The target was an HPr family phosphocarrier protein from Desulfobacterales.

Target sequence: MRSPDMYSANVVVSNKLGLHARPAAQIAKRAERARAGVWLISGNEEADAKSVISILMLACQRGTVVTIRAEHRMDIEVLNNIKALIENDSL

Starting nanobody, numbered sequentially along the chain: QVQLQESGGGLVQPGGSLRLSCAASGLTSSNYDMSWYRQAPGKERELVATTSTGEGSTQYADSVKGRFTISRDNAKNTVSLQMNSLKPEDTAVYYCNLRVHGPFIRIRYWGQGTQVTVSS

Backbone model:
């Protein structure tokens, strides 16, 4: 018995230009290592973290809170890598 | 604009039954999942039951298996939750959840919630 949100983290977008093409590509590259699904969530929209196009469609700007959710615990490291990327993307 | 309307909540004695209903309007796609969540005071919102249109099956939280039944009417875009053998622990606000699968984005919608109170 486990909570649906057990494998999630909130992160604030640090990049001045938001999650544009370059950080989206970097996120997708990290997400490809995931064994199960990993999602970026903003408001009511959910993007497959493996899809550059889906990430771009979220249109996350600097200061937006994004939730990263891993469907399975084996992907917590991937989740943390993506979190660090979004937090520290100063470019 | 997609909107969800829950109904069927209320006050019931332990051992009683209630049937919740949730109707979705404004849908432009049949590619969606519907679920029931609940949130008791001071607790986090938890999944109660879910169903889908594809290969998916119904799934239930362990605490409600055998007592609750989720059903779906695709013609009316409605999901129902039959709740039998209700316990005080089932007291919560029950929320309908809809996830619509677009080509690039999955969009999640929440209803306003309906109160279920199980009290002697």
């Amino acid at each position: 018995m486990r909570s649906p949100d057990m494998y999630s983290a909130n992160v604030v977008v640090s990049n001045k230009l938001g999650l544009h093409a370059r950080p989206a590509a970097q996120i997708a590259k990290r997400a490809e290592r995931a064994r199960a699904g990993v999602w970026l969530i903003s408001g009511n929209e959910e993007a497959d973290a493996k899809s550059v196009i889906s990430i771009l469609m979220l249109a996350c700007q600097r200061g937006t809170v994004v939730t990263i959710r891993a469907e399975h615990r084996m992907d917590i490291e991937v989740l943390n890598n993506i979190k660090a990327l979004i937090e520290n993307d100063s470019l | 604009q997609v909107q969800l309307q829950e109904s069927g909540g209320g006050l019931v004695q332990p051992g009683g039954s209630l049937r919740l209903s949730c109707a979705a309007s404004g849908l432009t796609s049949s590619n969606y999942d519907m679920s029931w969540y609940r949130q008791a005071p001071g607790k986090e919102r938890e999944l109660v039951a879910t169903t889908s249109t594809g290969e998916g099956s119904t799934q239930y939280a362990d605490s409600v298996k055998g007592r609750f039944t989720i059903s779906r009417d695709n013609a009316k875009n409605t999901v129902s939750l039959q709740m039998n053998s209700l316990k005080p622990e089932d007291t919560a606000v029950y929320y309908c959840n809809l996830r619509v699968h677009g080509p690039f984005i999955r969009i999640r919608y929440w209803g306003q919630g309906t109160q279920v109170t199980v009290s002697s």

All structures and binding effects described here were computed, and none was measured.

## Candidate 1: Glu55Thr

Predicted affinity for the target was essentially unchanged after Glu55Thr. Neither side chain at this CDR2 position made steady contact with the target. Elsewhere, binder Leu47 met target Met1 and binder Phe104 met target Met57, without evident benefit. The starting design remained the current lead.

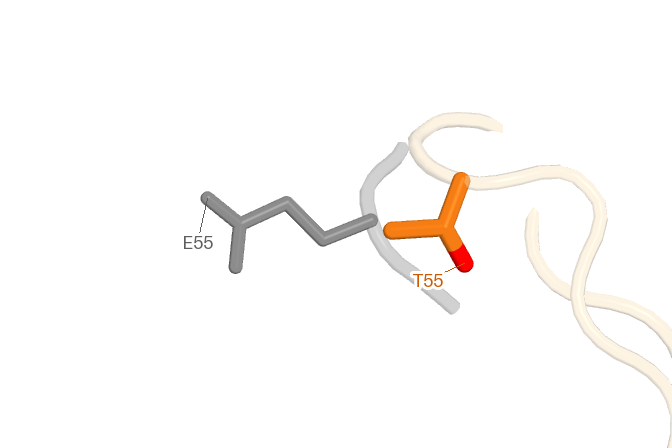
Glu55Thr, with the old binder (gray side chain) laid onto the new pose (orange side chain); target residues, blue in these close-ups, are too distant to appear. Throughout, dashed lines are the polar contacts of just the one model drawn; only those that persist from model to model count as bonds in the text.

## Candidate 2: Arg106Lys

The Arg106Lys variant was predicted to bind about as well as the current lead. In CDR3, Arg106 lay against target Trp39 and Glu46, forming a backbone-to-backbone hydrogen bond and a salt bridge with the latter, while sitting near the like-charged target Arg69. Lysine kept the packing and the hydrogen bond but lost both charge interactions. The pose shifted and binder Arg99 formed a salt bridge with Glu46, which may have compensated. The mutation was not retained.

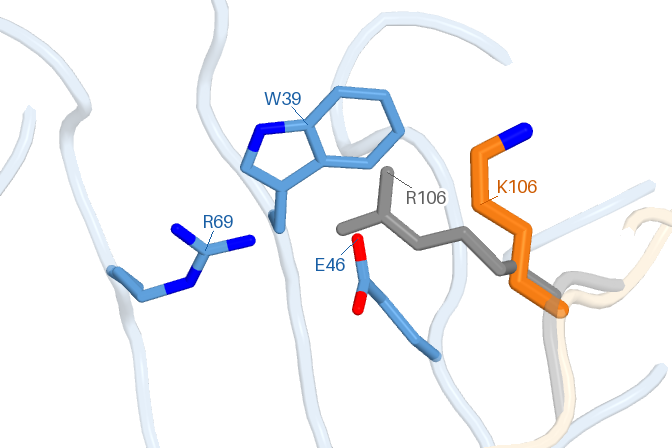
Arg106Lys with target Trp39, Glu46 and Arg69.

## Candidate 3: Tyr109Phe

Following Tyr109Phe, modelled binding was effectively unaltered. Both aromatic residues at this CDR3 position only grazed target Asn44, suggesting that the tyrosine hydroxyl contributed little. Binder Ile107 also settled against Asn44, but the current lead stood.

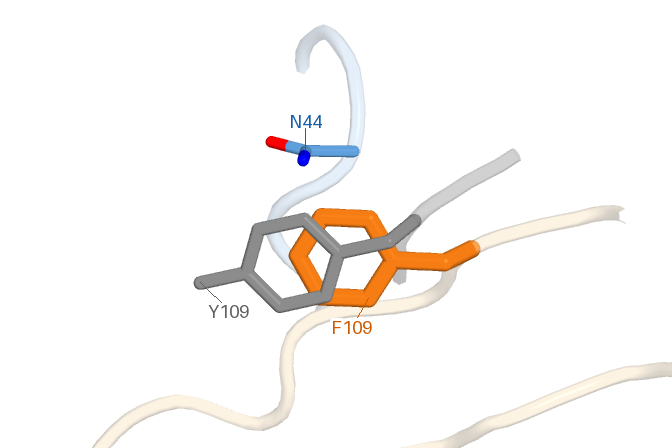
Tyr109Phe with target Asn44.

## Candidate 4: Phe104Thr

Predicted affinity fell after Phe104Thr. The CDR3 phenylalanine had rested on Ile53 in a target helix and made a backbone hydrogen bond with target Ser54. Threonine preserved that bond but lost the Ile53 contact, and the pose shifted. Binder Arg106 was no longer close to target Arg69, yet any relief of repulsion apparently failed to offset the lost hydrophobic contact. Phe104 was kept.

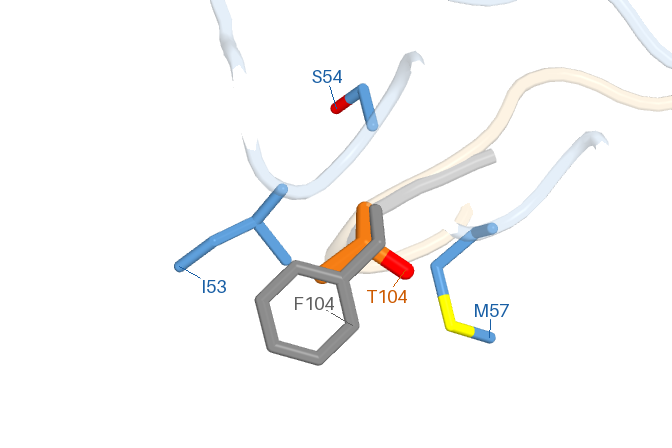
Phe104Thr with target Ile53, Ser54 and Met57.

## Candidate 5: Ile105Pro

The Ile105Pro variant was predicted to be a far weaker binder than the current lead. Ile105, in CDR3, nestled between target strand residues Glu45 and Ala47 and helix residues Met57 and Leu58. With proline, the complex could not be modelled reliably. Its short ring would probably fill this largely nonpolar site poorly and might also distort the loop. The mutation was rejected.

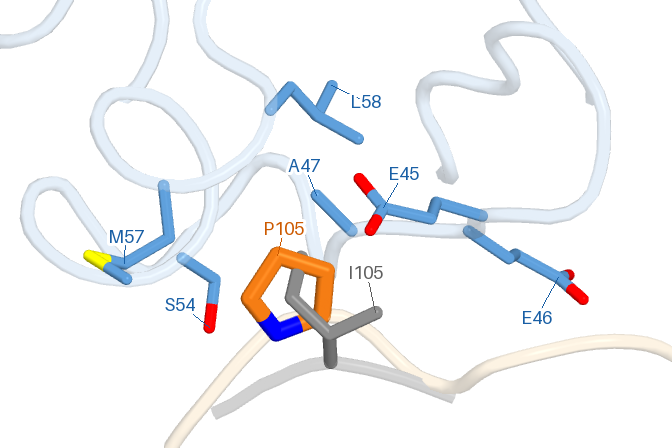
Ile105Pro with target Glu45, Glu46, Ala47, Ser54, Met57 and Leu58.

## Candidate 6: Phe104Ser

Following Phe104Ser, computed binding was reduced. Like threonine, serine maintained the hydrogen bond with target Ser54 but gave up the contact with Ile53, and a new contact between binder Ile107 and target Asn44 did not make up for it. Small polar side chains thus seemed unsuited to this position, and the current lead was unchanged.

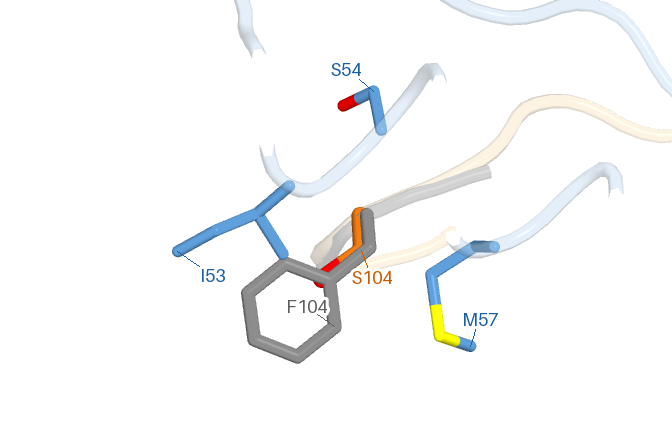
Phe104Ser with target Ile53, Ser54 and Met57.

## Candidate 7: Ile105Asn

Predicted affinity dropped sharply after Ile105Asn, and no dependable binding arrangement emerged. Asparagine is close to isoleucine in size, which pointed to polarity as the difficulty: an amide among target Ala47, Met57 and Leu58 would probably shed water without finding replacement hydrogen bonds. Ile105 was kept.

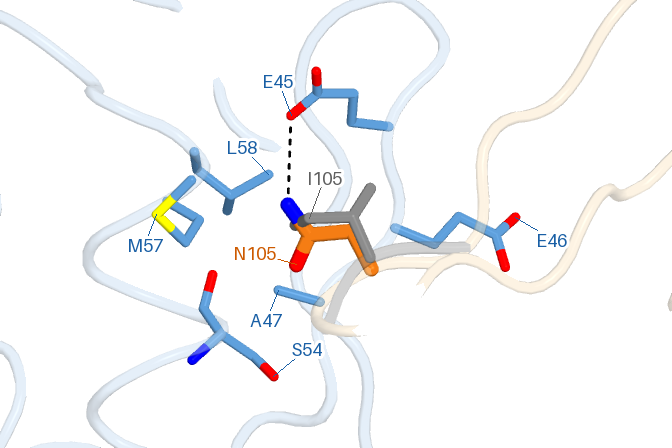
Ile105Asn with target Glu45, Glu46, Ala47, Ser54, Met57 and Leu58.

## Candidate 8: Ile105Lys

The Ile105Lys variant was expected to bind much more weakly than the current lead. Although lysine could in principle pair with target Glu45, the model found no reliable placement for the binder. The cost of bringing a charge into the nonpolar site that isoleucine had occupied was a likely cause. The mutation was discarded.

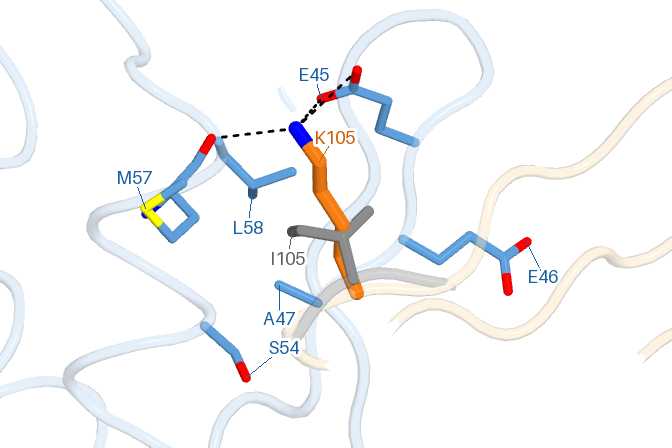
Ile105Lys with target Glu45, Glu46, Ala47, Ser54, Met57 and Leu58.

## Candidate 9: Ile105Arg

Following Ile105Arg, predicted binding was greatly reduced. The bound arrangement was again uncertain, so no new contacts could be assigned. A bulky, charged guanidinium group appeared no better suited than lysine's amine to the surface formed by target Ala47, Met57 and Leu58. The current lead was retained.

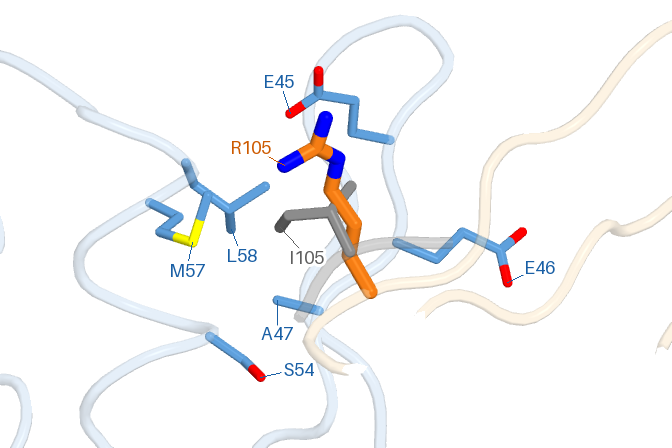
Ile105Arg with target Glu45, Glu46, Ala47, Ser54, Met57 and Leu58.

## Candidate 10: Phe104Ile

Computed affinity was about the same after Phe104Ile. Isoleucine kept the Ser54 hydrogen bond and lay against target Ile53, Ser54 and Met57. As the pose shifted, binder Leu47 reached target Pro4 and binder Arg106 drew away from target Arg69. Set beside threonine and serine, this suggested that position 104 needed hydrophobic bulk but not necessarily an aromatic ring. The mutation was not carried forward.

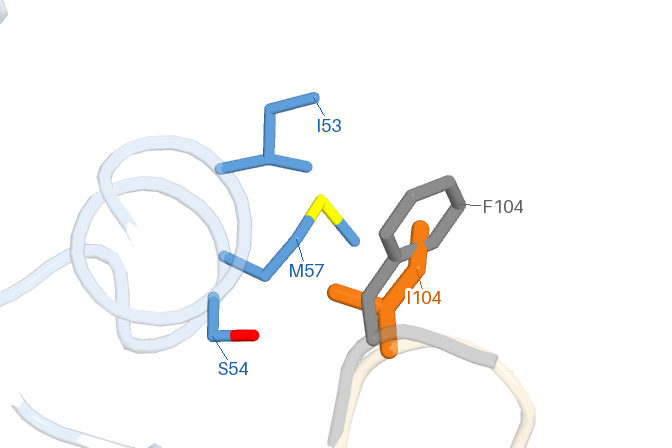
Phe104Ile with target Ile53, Ser54 and Met57.

## Candidate 11: Arg106Gly

The Arg106Gly variant was predicted to be a much weaker binder than the current lead, and its position on the target could not be established. Glycine removed the side chain that had covered target Trp39 and paired with Glu46. It may also have loosened the backbone that hydrogen-bonded to the target strand. Arg106 was kept.

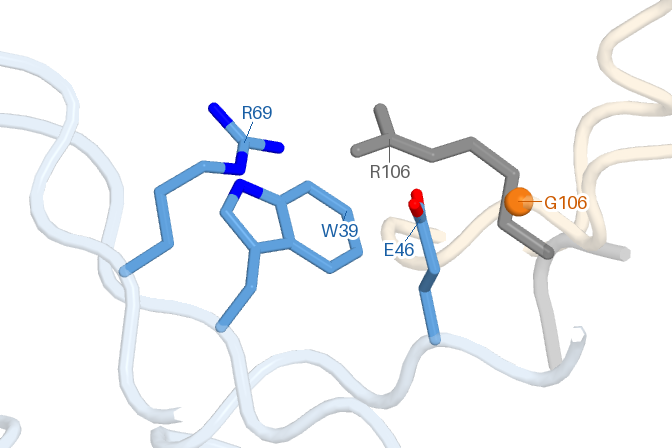
Arg106Gly, with the variant laid onto the earlier design's pose, beside target Trp39, Glu46 and Arg69.

## Candidate 12: Ile107Arg

Following Ile107Arg, predicted binding was enhanced. The CDR3 isoleucine had only brushed target Asn44 and Glu45, whereas arginine lay along Glu45 and formed a salt bridge with it. Binder Phe104 also gained contact with target Met57, but that had occurred without benefit in candidate 1, making the ion pair the likelier explanation. The positive charge that had been poorly tolerated at position 105 could apparently reach Glu45 from here without disturbing the nonpolar site. This variant became the current lead.

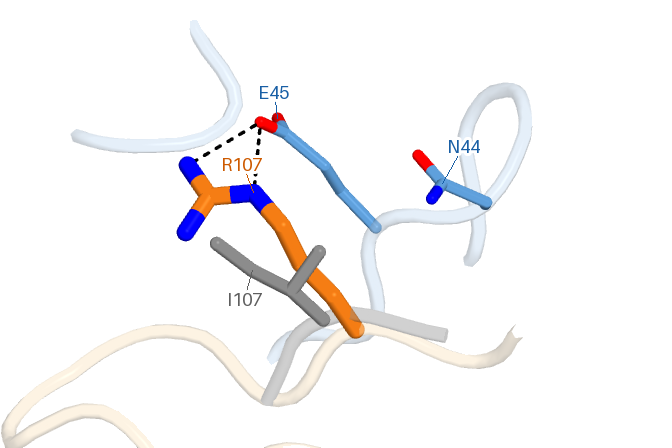
Ile107Arg with target Asn44 and Glu45.

## Candidate 13: Asp33Glu

Predicted affinity was essentially unchanged after Asp33Glu was added to the Ile107Arg design. This CDR1 mutation lengthened the side chain while preserving its charge, and neither residue engaged the target consistently. It was not adopted.

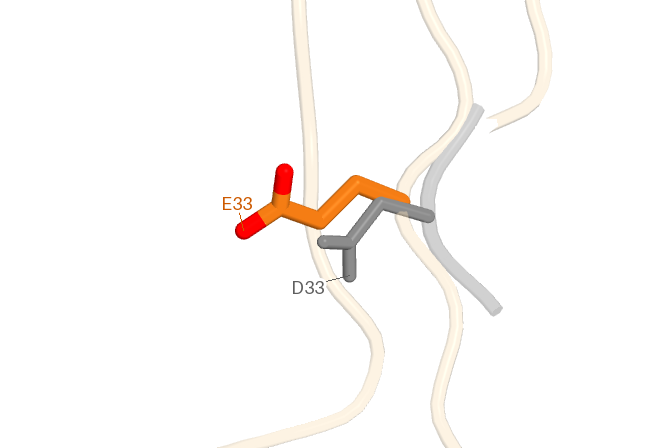
Asp33Glu, with no target residue near enough to be drawn.

## Candidate 14: Arg99Leu

The Arg99Leu variant was predicted to be a far stronger binder than the current lead. In that lead, Arg99 of CDR3 had no stable target contact, and leucine made only a glancing one with target Glu46, so the contacts did not explain the size of the gain. Arg99 had been near target Arg69 in the starting design, and removing its charge may have eased repulsion there or within the arginine-rich loop. The design carrying Arg99Leu/Ile107Arg became the current lead.

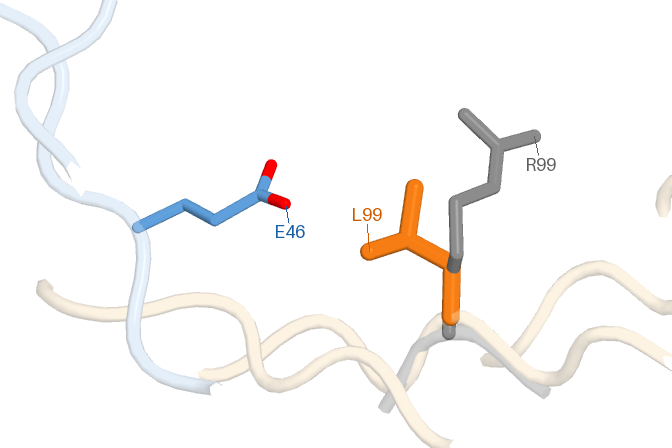
Arg99Leu with target Glu46.

## Candidate 15: Arg106Val

Following Arg106Val, modelled binding was reduced. Valine still touched target Trp39 and kept the backbone hydrogen bond with Glu46, but it lost both the salt bridge and the side-chain contact with that glutamate. These losses seemed to outweigh removal of the like charge near target Arg69. The current lead was kept.

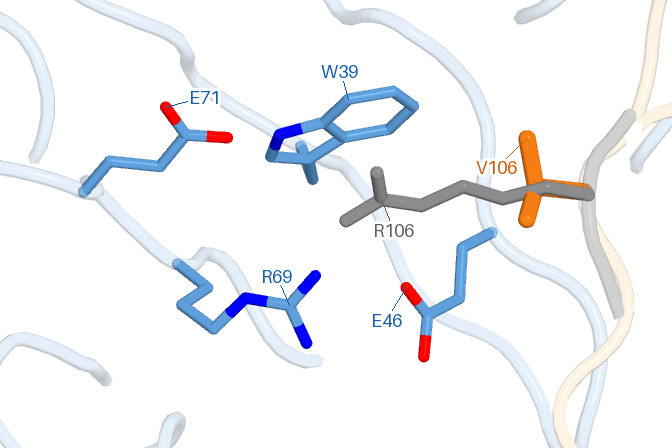
Arg106Val with target Trp39, Glu46, Arg69 and Glu71.

## Candidate 16: Arg106Gly

Predicted affinity fell steeply after Arg106Gly, this time in the Arg99Leu/Ile107Arg background. A complex could now be modelled, but glycine retained only the backbone hydrogen bond with target Glu46, and binder Arg108 also ceased to rest against that residue. The larger loss than with valine suggested that covering target Trp39 mattered, although glycine's flexibility may have contributed. The mutation was rejected.

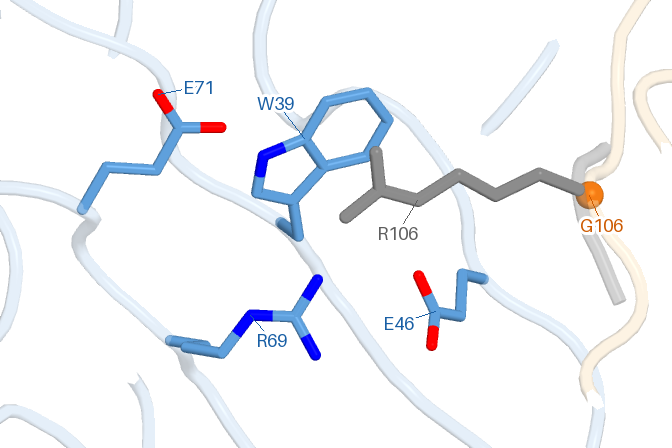
Arg106Gly with target Trp39, Glu46, Arg69 and Glu71.

## Candidate 17: Ile105Leu

The Ile105Leu variant was predicted to bind much like the current lead. Leucine reproduced the contacts of isoleucine with target Glu45, Ala47, Met57 and Leu58. The site therefore appeared to accept either branching pattern, provided the side chain was nonpolar and of this size. Ile105 was retained.

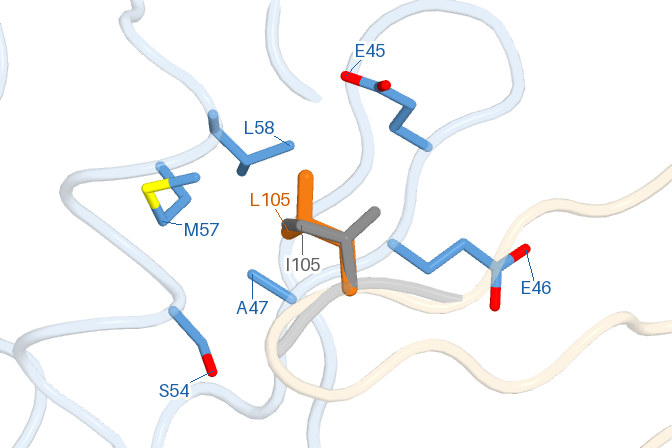
Ile105Leu with target Glu45, Glu46, Ala47, Ser54, Met57 and Leu58.

## The resulting design and the target's preferences

The best design carried Arg99Leu/Ile107Arg. It was predicted to bind far more strongly than the starting nanobody, and its interface was modelled with confidence.

Final sequence: QVQLQESGGGLVQPGGSLRLSCAASGLTSSNYDMSWYRQAPGKERELVATTSTGEGSTQYADSVKGRFTISRDNAKNTVSLQMNSLKPEDTAVYYCNLLVHGPFIRRRYWGQGTQVTVSS

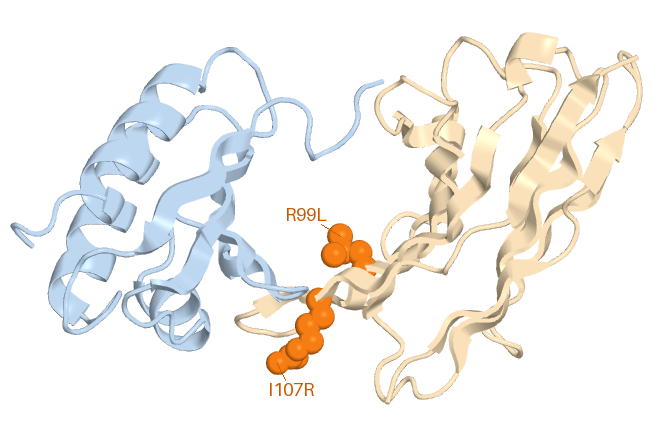
The final complex, with the target in pale blue, the binder in pale orange and the side chains changed by Arg99Leu/Ile107Arg as orange spheres.

Binder residues 104 to 108 of CDR3 carried the modelled interface, supported by framework contacts from Tyr37 to target Pro4 and from Arg45 to target Ser3. On the target's helical surface, the predictions favored a substantial hydrophobic residue at binder position 104, phenylalanine or isoleucine, to cover Ile53. At position 105 they favored isoleucine or leucine against target Ala47, Met57 and Leu58.

Along the target's acidic strand, the predictions favored long, positively charged side chains. Arginine, or lysine in the starting background, suited position 106 beside target Trp39 and Glu46, and arginine at 107 paired with target Glu45. Binder Arg108 hydrogen-bonded to target Asn44 and formed a salt bridge with Glu46, although it was never varied. Positive charge was not favored everywhere, since leucine was much preferred to arginine at position 99, where the current lead's arginine had no steady partner.

The predictions argued against small polar residues at 104, against proline, polar or charged residues at 105, and against shortening the side chain at 106. The mutations tried at binder positions 33, 55 and 109, which made little or no contact with the target, offered no predicted advantage.